# Fitting a minibinder to a charged and oily helix

How can a binder cover an oily patch that is ringed by charges? The site on this target, a gamma-glutamylcyclotransferase AIG2-like domain-containing protein from a Thermococci archaeon, is a helical stretch in which phenylalanine, methionine and leucine lie among arginines and lysines, with strands alongside.

Target sequence: MIGNRVRGRRKTKCRNFLFMERLREELRLNKLFVYGTLKRGEKRHFCLENSKYIGKASVTGFELFYYIFGYPVLYKNSESKKKIWGEVFLVSDKVLNRIRSLELKAGYKEDEQNGMIFFYKENYKKDRHLLLPISEYTSKKEEAWRRKLLKRRKRTGRNLD

Starting minibinder, 63 residues: MSPLGRIISKMSDEEIDALGDFMVEQGEKTLEAMAKTGSVLTYDEMADKIRVILYVLEELMKF

All structures and binding effects here come from computed models of the complex, not from measurements. Substitutions are always in the binder, and target residues are labelled as such.

## Asp44Glu/Arg51Ile/Leu57Ile

On binder helix 3, Asp44 pairs with target Lys31, Arg51 touches target Leu27, and Leu57 meets target Asn16 and Met20. What happens when all three change?

Prediction: The variant ranks far lower than the start. No reliable pose emerges, and no single substitution can be blamed.

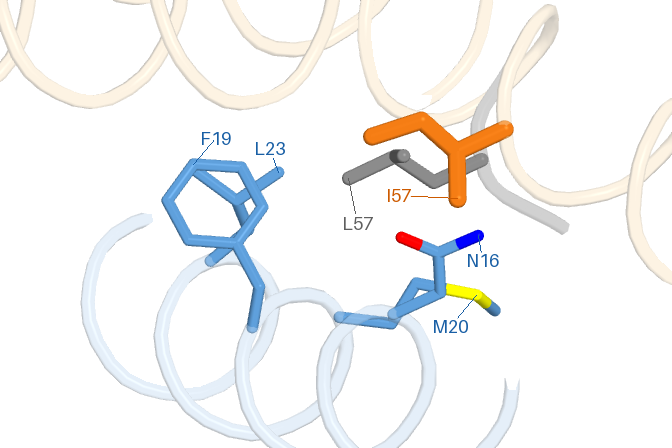
Leu57Ile with target Asn16, Phe19, Met20 and Leu23 (old side chain gray, new orange, target blue). In every panel, a dashed line is a polar contact in that particular model; some don't hold up in repeat predictions, and the text doesn't count them.

## Glu58Trp

Binder Glu58, on helix 3, lies against target Met20 and forms a salt bridge with target Arg24. How does tryptophan compare?

Prediction: It is predicted to diminish binding greatly, leaving the placement uncertain. Either lost charge or added bulk could be responsible.

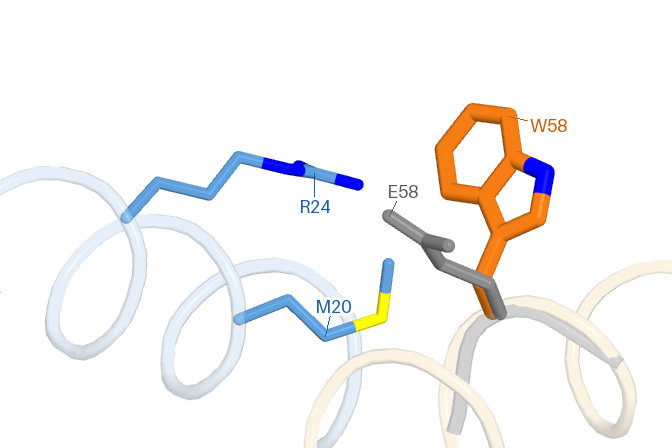
Glu58Trp overlaid on the earlier pose, with target Met20 and Arg24.

## Glu58Ala

What if the same glutamate, beside target Met20 and Arg24, becomes a small alanine?

Prediction: This also scores far below the start, without a dependable pose. Since large and small replacements both suffer, the glutamate's salt bridge probably matters.

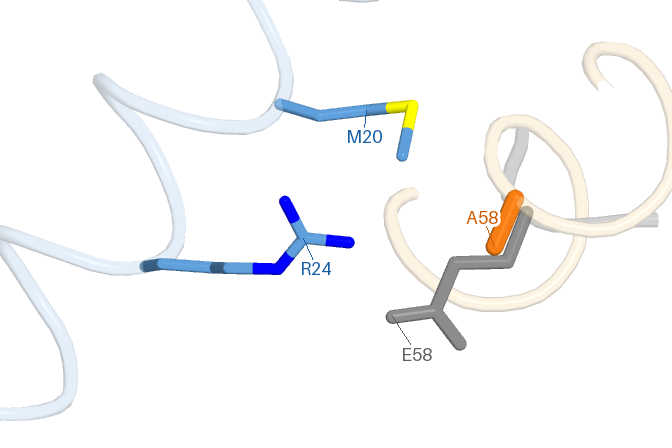
Glu58Ala overlaid on the earlier pose, with target Met20 and Arg24.

## Leu57Trp

Binder Leu57 rests on target Asn16 and Met20. What does a broad aromatic ring do here?

Prediction: It is predicted to boost binding, and the variant becomes the running best. Tryptophan keeps both partners while the pose shifts. Binder Ser39 gains a backbone hydrogen bond to target Ile54, which binder Val40 now touches, and binder Asp21 loses its salt bridge to target Arg15. The new hold on the strand may outweigh that loss.

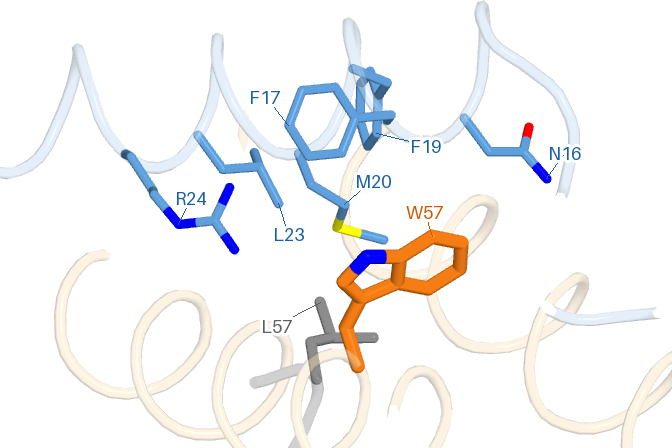
Leu57Trp among target Asn16, Phe19, Met20 and their neighbours.

## Glu28Asp

On helix 2, binder Glu28 leans on target Phe19. Does a side chain one carbon shorter make a difference?

Prediction: The variant falls far below the running best and cannot be placed reliably. Its charge is unchanged, so reach or aspartate's weaker helix preference may be the cause.

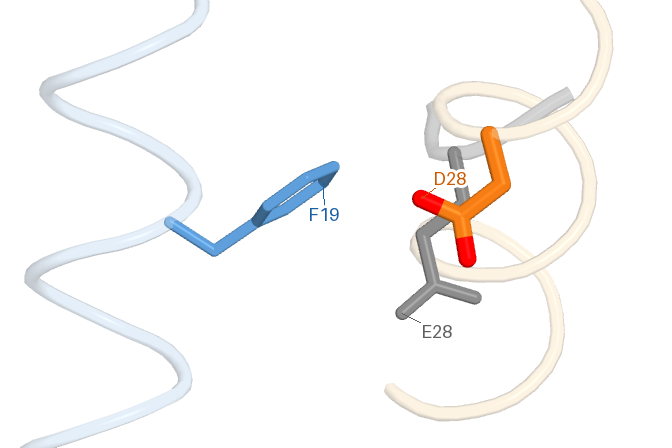
Glu28Asp overlaid on the earlier pose, with target Phe19.

## Ile16Arg

Binder Ile16, on helix 2, touches target Arg10. What does a positive charge do there?

Prediction: The effect is about neutral, and the substitution is not kept. The arginine finds no steady partner, suggesting that the old contact contributes little.

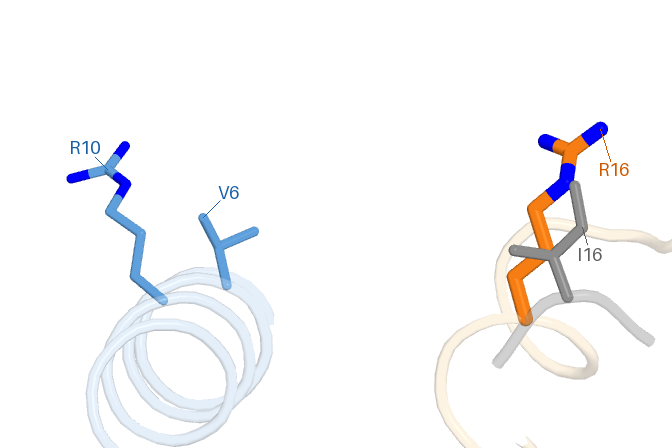
Ile16Arg with target Val6 and Arg10.

## Gly27Met/Leu31Ile/Arg51Tyr

Binder Gly27 grazes target Phe19 and Leu23. Binder Leu31 covers both, plus target Arg22 and Glu26, while binder Arg51 meets target Leu27. How does reshaping this surface fare?

Prediction: It is predicted to be strongly deleterious, and no trustworthy pose results. Crowding where glycine sat is one possibility, but the three effects cannot be separated.

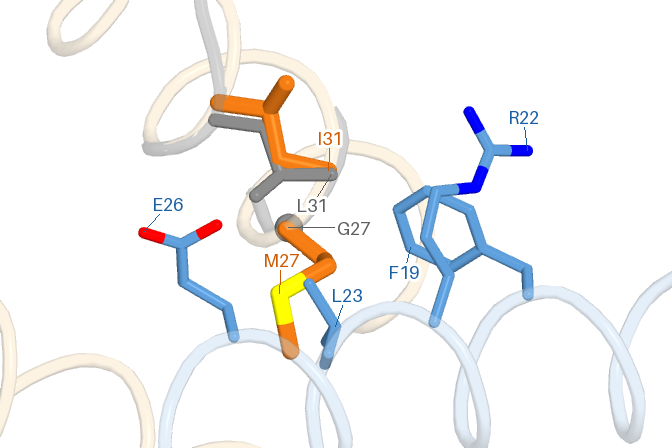
Leu31Ile and Gly27Met overlaid on the earlier pose, with target Phe19, Arg22, Leu23 and Glu26.

## Ile16Arg/Asp21Asn/Trp57Leu

In the binder, Ile16 touches target Arg10, Asp21 has no steady partner, and Trp57 meets target Asn16 and Met20. What if leucine returns alongside two helix 2 substitutions?

Prediction: The variant ranks higher and becomes the running best. In a shifted pose, binder Asn21 hydrogen-bonds to target Arg15, leucine keeps the tryptophan's partners, and binder Arg16 sits near the like-charged target Arg9. The new hydrogen bond may help, although no variant isolates it.

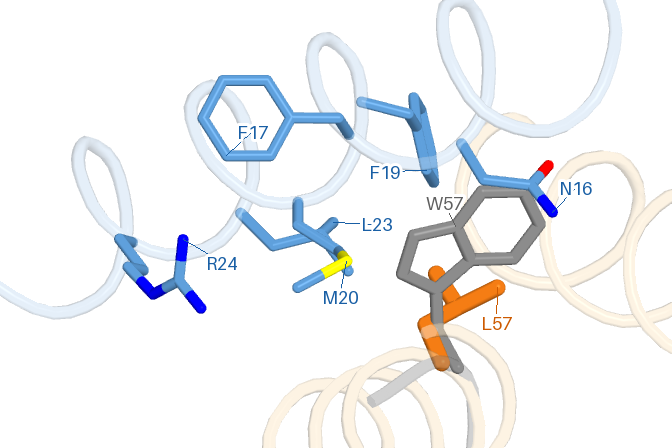
Trp57Leu among target Asn16, Phe19, Met20 and their neighbours.

## Asp13Asn/Lys49Arg/Met61Asp

In the binder, Asp13 forms a salt bridge with target Arg9, Lys49 has no steady contact, and Met61 touches target Lys13, Phe17 and Met20. What follows from rearranging the charges?

Prediction: The variant scores about level, so the running best stays. Binder Asn13 hydrogen-bonds to target Arg9, and binder Asp61 retains only target Met20. Both positions appear tolerant.

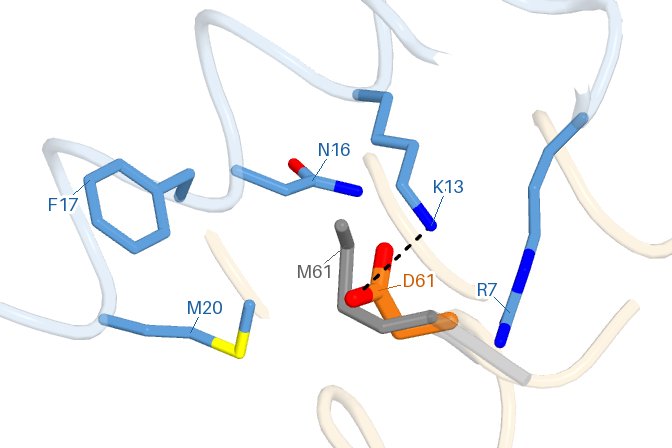
Met61Asp near target Lys13, Phe17 and Met20.

## Glu28Lys/Leu54Glu/Leu57Tyr

Binder Glu28 touches target Phe19, binder Leu54 nestles among target Met20, Leu23 and Arg24, and binder Leu57 meets target Asn16 and Met20. How do these polar replacements fare?

Prediction: They are predicted to diminish binding sharply, with no credible pose. Putting a carboxylate into the largely oily surroundings of position 54 is a plausible cause, though unproven.

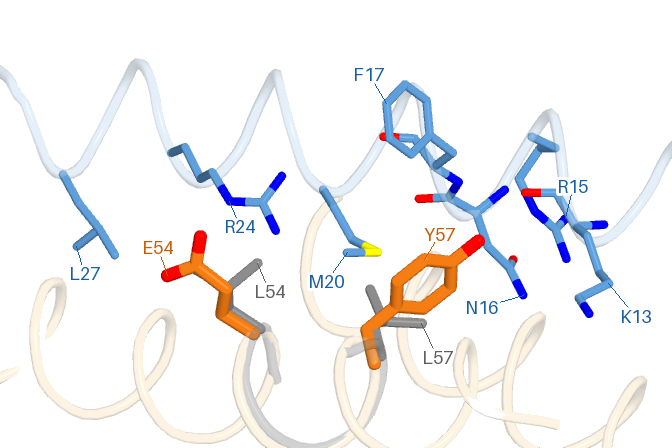
Leu57Tyr and Leu54Glu overlaid on the earlier pose, near target Asn16, Met20, Arg24 and Leu27.

## Ile50Val/Leu57Ala/Phe63Tyr

In the binder, Ile50 contacts target Leu23 and Leu27, Leu57 contacts target Asn16 and Met20, and terminal Phe63 brushes target Arg9 and Lys13. What comes of trimming two side chains and adding a hydroxyl?

Prediction: The variant ranks far lower, its placement unresolved. Reduced hydrophobic packing along helix 3 may be responsible.

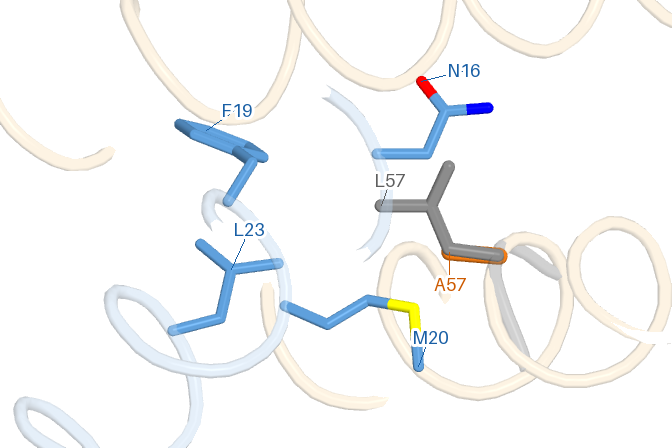
Leu57Ala overlaid on the earlier pose, with target Asn16, Phe19, Met20 and Leu23.

## Asp44Trp

Binder Asp44 forms a salt bridge with target Lys31. How does an uncharged ring compare?

Prediction: It scores below the running best. Tryptophan lies against target Lys31 and Met116, which apparently does not repay the lost charge pair.

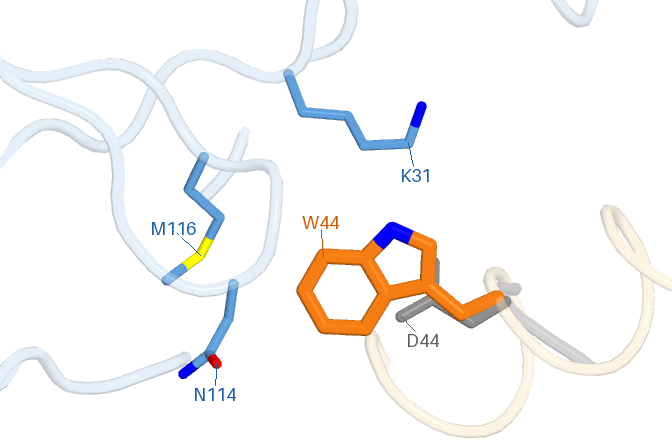
Asp44Trp with target Lys31, Asn114 and Met116.

## Asp13Ala/Val24Ile/Met61Asp

Binder Asp13 pairs with target Arg9, binder Val24 touches target Arg15 and Phe19, and binder Met61 spans target Lys13, Phe17 and Met20. What does replacing them do?

Prediction: The set is predicted to be roughly neutral and is not kept. Alanine has no steady contact, isoleucine retains target Phe19, and aspartate retains target Met20. The lost contacts may be dispensable, or offset by a new hydrogen bond between binder Ala35 and target Lys52.

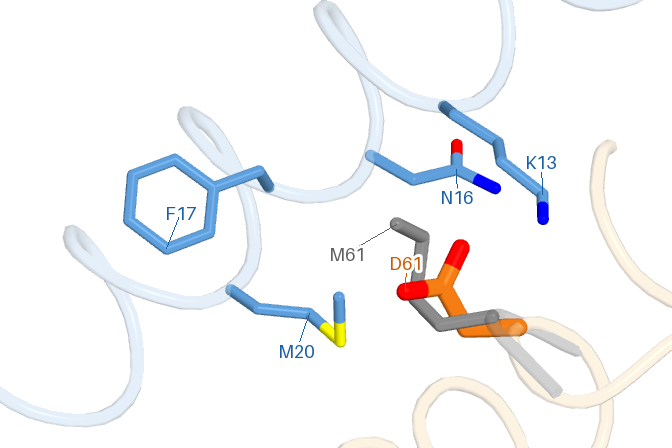
Met61Asp with target Lys13, Asn16, Phe17 and Met20.

## Val24Met/Ile50Val/Leu57Phe

In the binder, Val24 meets target Arg15 and Phe19, Ile50 meets target Leu23 and Leu27, and Leu57 meets target Asn16 and Met20. What if all three change size but stay hydrophobic?

Prediction: The variant ranks about the same, and the running best stands. All three keep their partners, and phenylalanine adds target Phe19. Valine's acceptability here hints that Ile50Val was not the main trouble earlier.

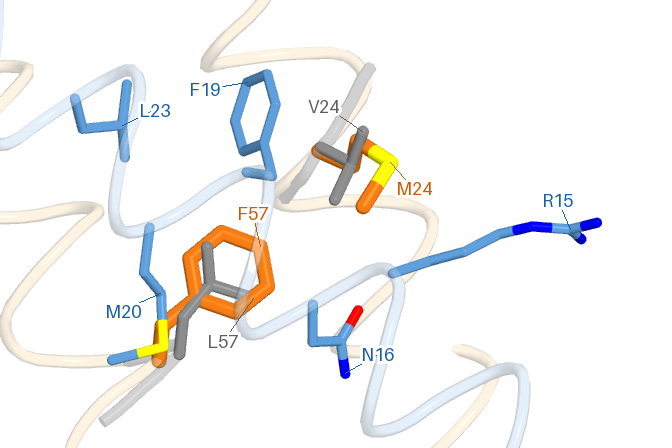
Leu57Phe and Val24Met with target Arg15, Asn16, Phe19, Met20 and Leu23.

## Leu54Trp

Binder Leu54 sits among target Met20, Leu23 and Arg24. What does a larger hydrophobe do?

Prediction: The variant scores far below the running best. Tryptophan touches the same residues, but binder Glu58 loses its salt bridge to target Arg24, and binder Ile53 leaves target Leu23. The bulk probably disturbs its neighbours.

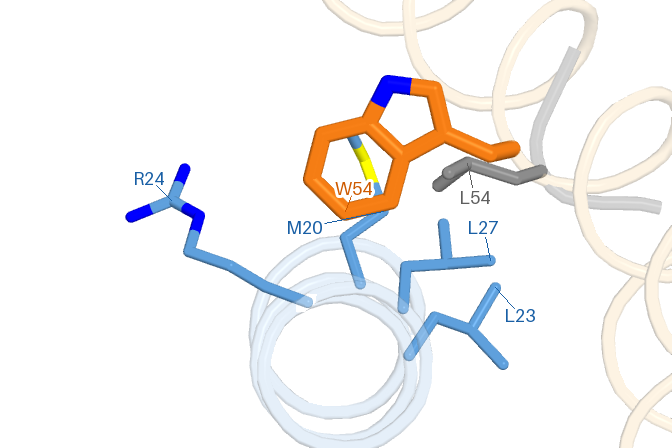
Leu54Trp with target Met20, Leu23, Arg24 and Leu27.

## Val24Ser/Glu28Tyr/Ser39Trp

Binder Val24 and Glu28 both touch target Phe19, and the valine also reaches target Arg15. In a loop, binder Ser39 shares a backbone hydrogen bond with target Ile54. How does changing all three fare?

Prediction: The combination is predicted to be highly deleterious. Both contacts with target Phe19 survive, but tryptophan lies on target Lys56 and Trp85 without the backbone bond, and binder Asn21 releases target Arg15. These lost hydrogen bonds may contribute.

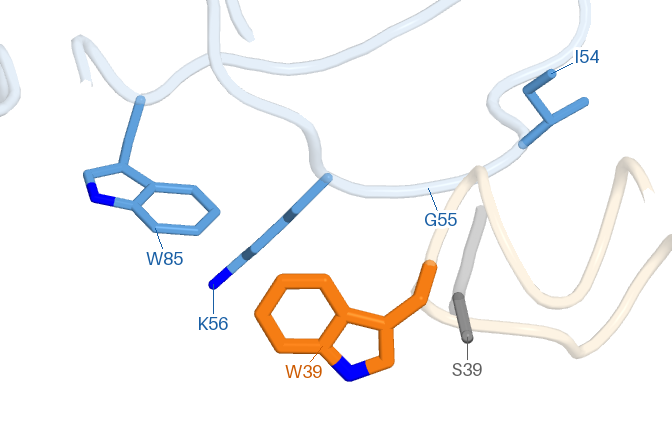
Ser39Trp with target Ile54, Gly55, Lys56 and Trp85.

## Ser12Thr/Asp13Asn/Leu41Lys

Binder Ser12, in a loop, and binder Leu41, on helix 3, have no steady target contact, while binder Asp13 pairs with target Arg9. What do these substitutions bring?

Prediction: They are predicted to be beneficial and are carried forward. Asparagine touches target Arg9 without a salt bridge, and the other two still lack steady partners. The contacts do not explain the gain.

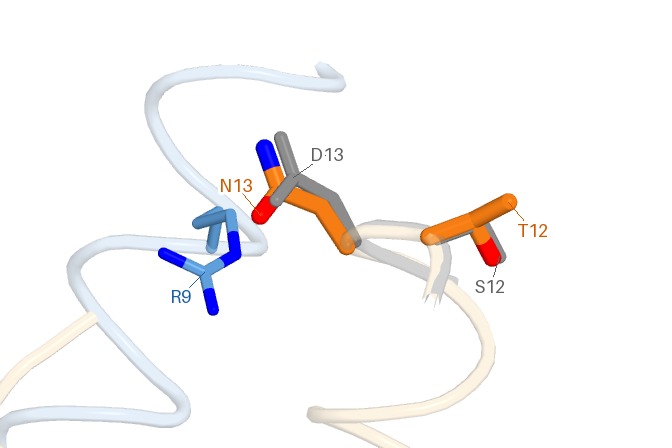
Asp13Asn and Ser12Thr with target Arg9.

## What this target wants from a binder

The overall best design carries Ser12Thr/Asp13Asn/Ile16Arg/Asp21Asn/Leu41Lys and ranks far higher than the start, with a confidently modelled interface.

Final sequence: MSPLGRIISKMTNEERDALGNFMVEQGEKTLEAMAKTGSVKTYDEMADKIRVILYVLEELMKF

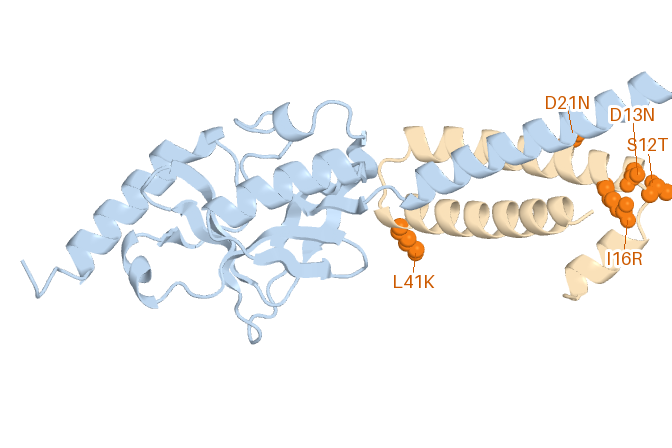
The final complex, with the target pale blue, the binder pale orange and side chains that differ from the start as orange spheres.

The predictions favor a hydrophobic face over target Phe19, Met20, Leu23 and Leu27, built from binder Val24, Leu31, Ile50, Leu54 and Leu57. Binder position 57 accepts leucine, phenylalanine or tryptophan, and positions 24 and 50 appear to allow similar hydrophobes, whereas position 54 does best with leucine among those tried.

Around that face, they favor binder Glu58 and Asp44 paired with target Arg24 and Lys31 respectively, and a full-length glutamate at binder position 28 against target Phe19. The highest-ranking designs also hydrogen-bond binder Asn21 to target Arg15 and the backbone of binder Ser39 to target Ile54. Binder positions 13, 16 and 61 seem more forgiving.

The predictions disfavor removing the acids at binder positions 44 and 58, shortening the one at 28, and putting tryptophan at 54. Less certainly, because these came in combinations, they also disfavor charge at 54, alanine at 57, and bulk at 27 or 39.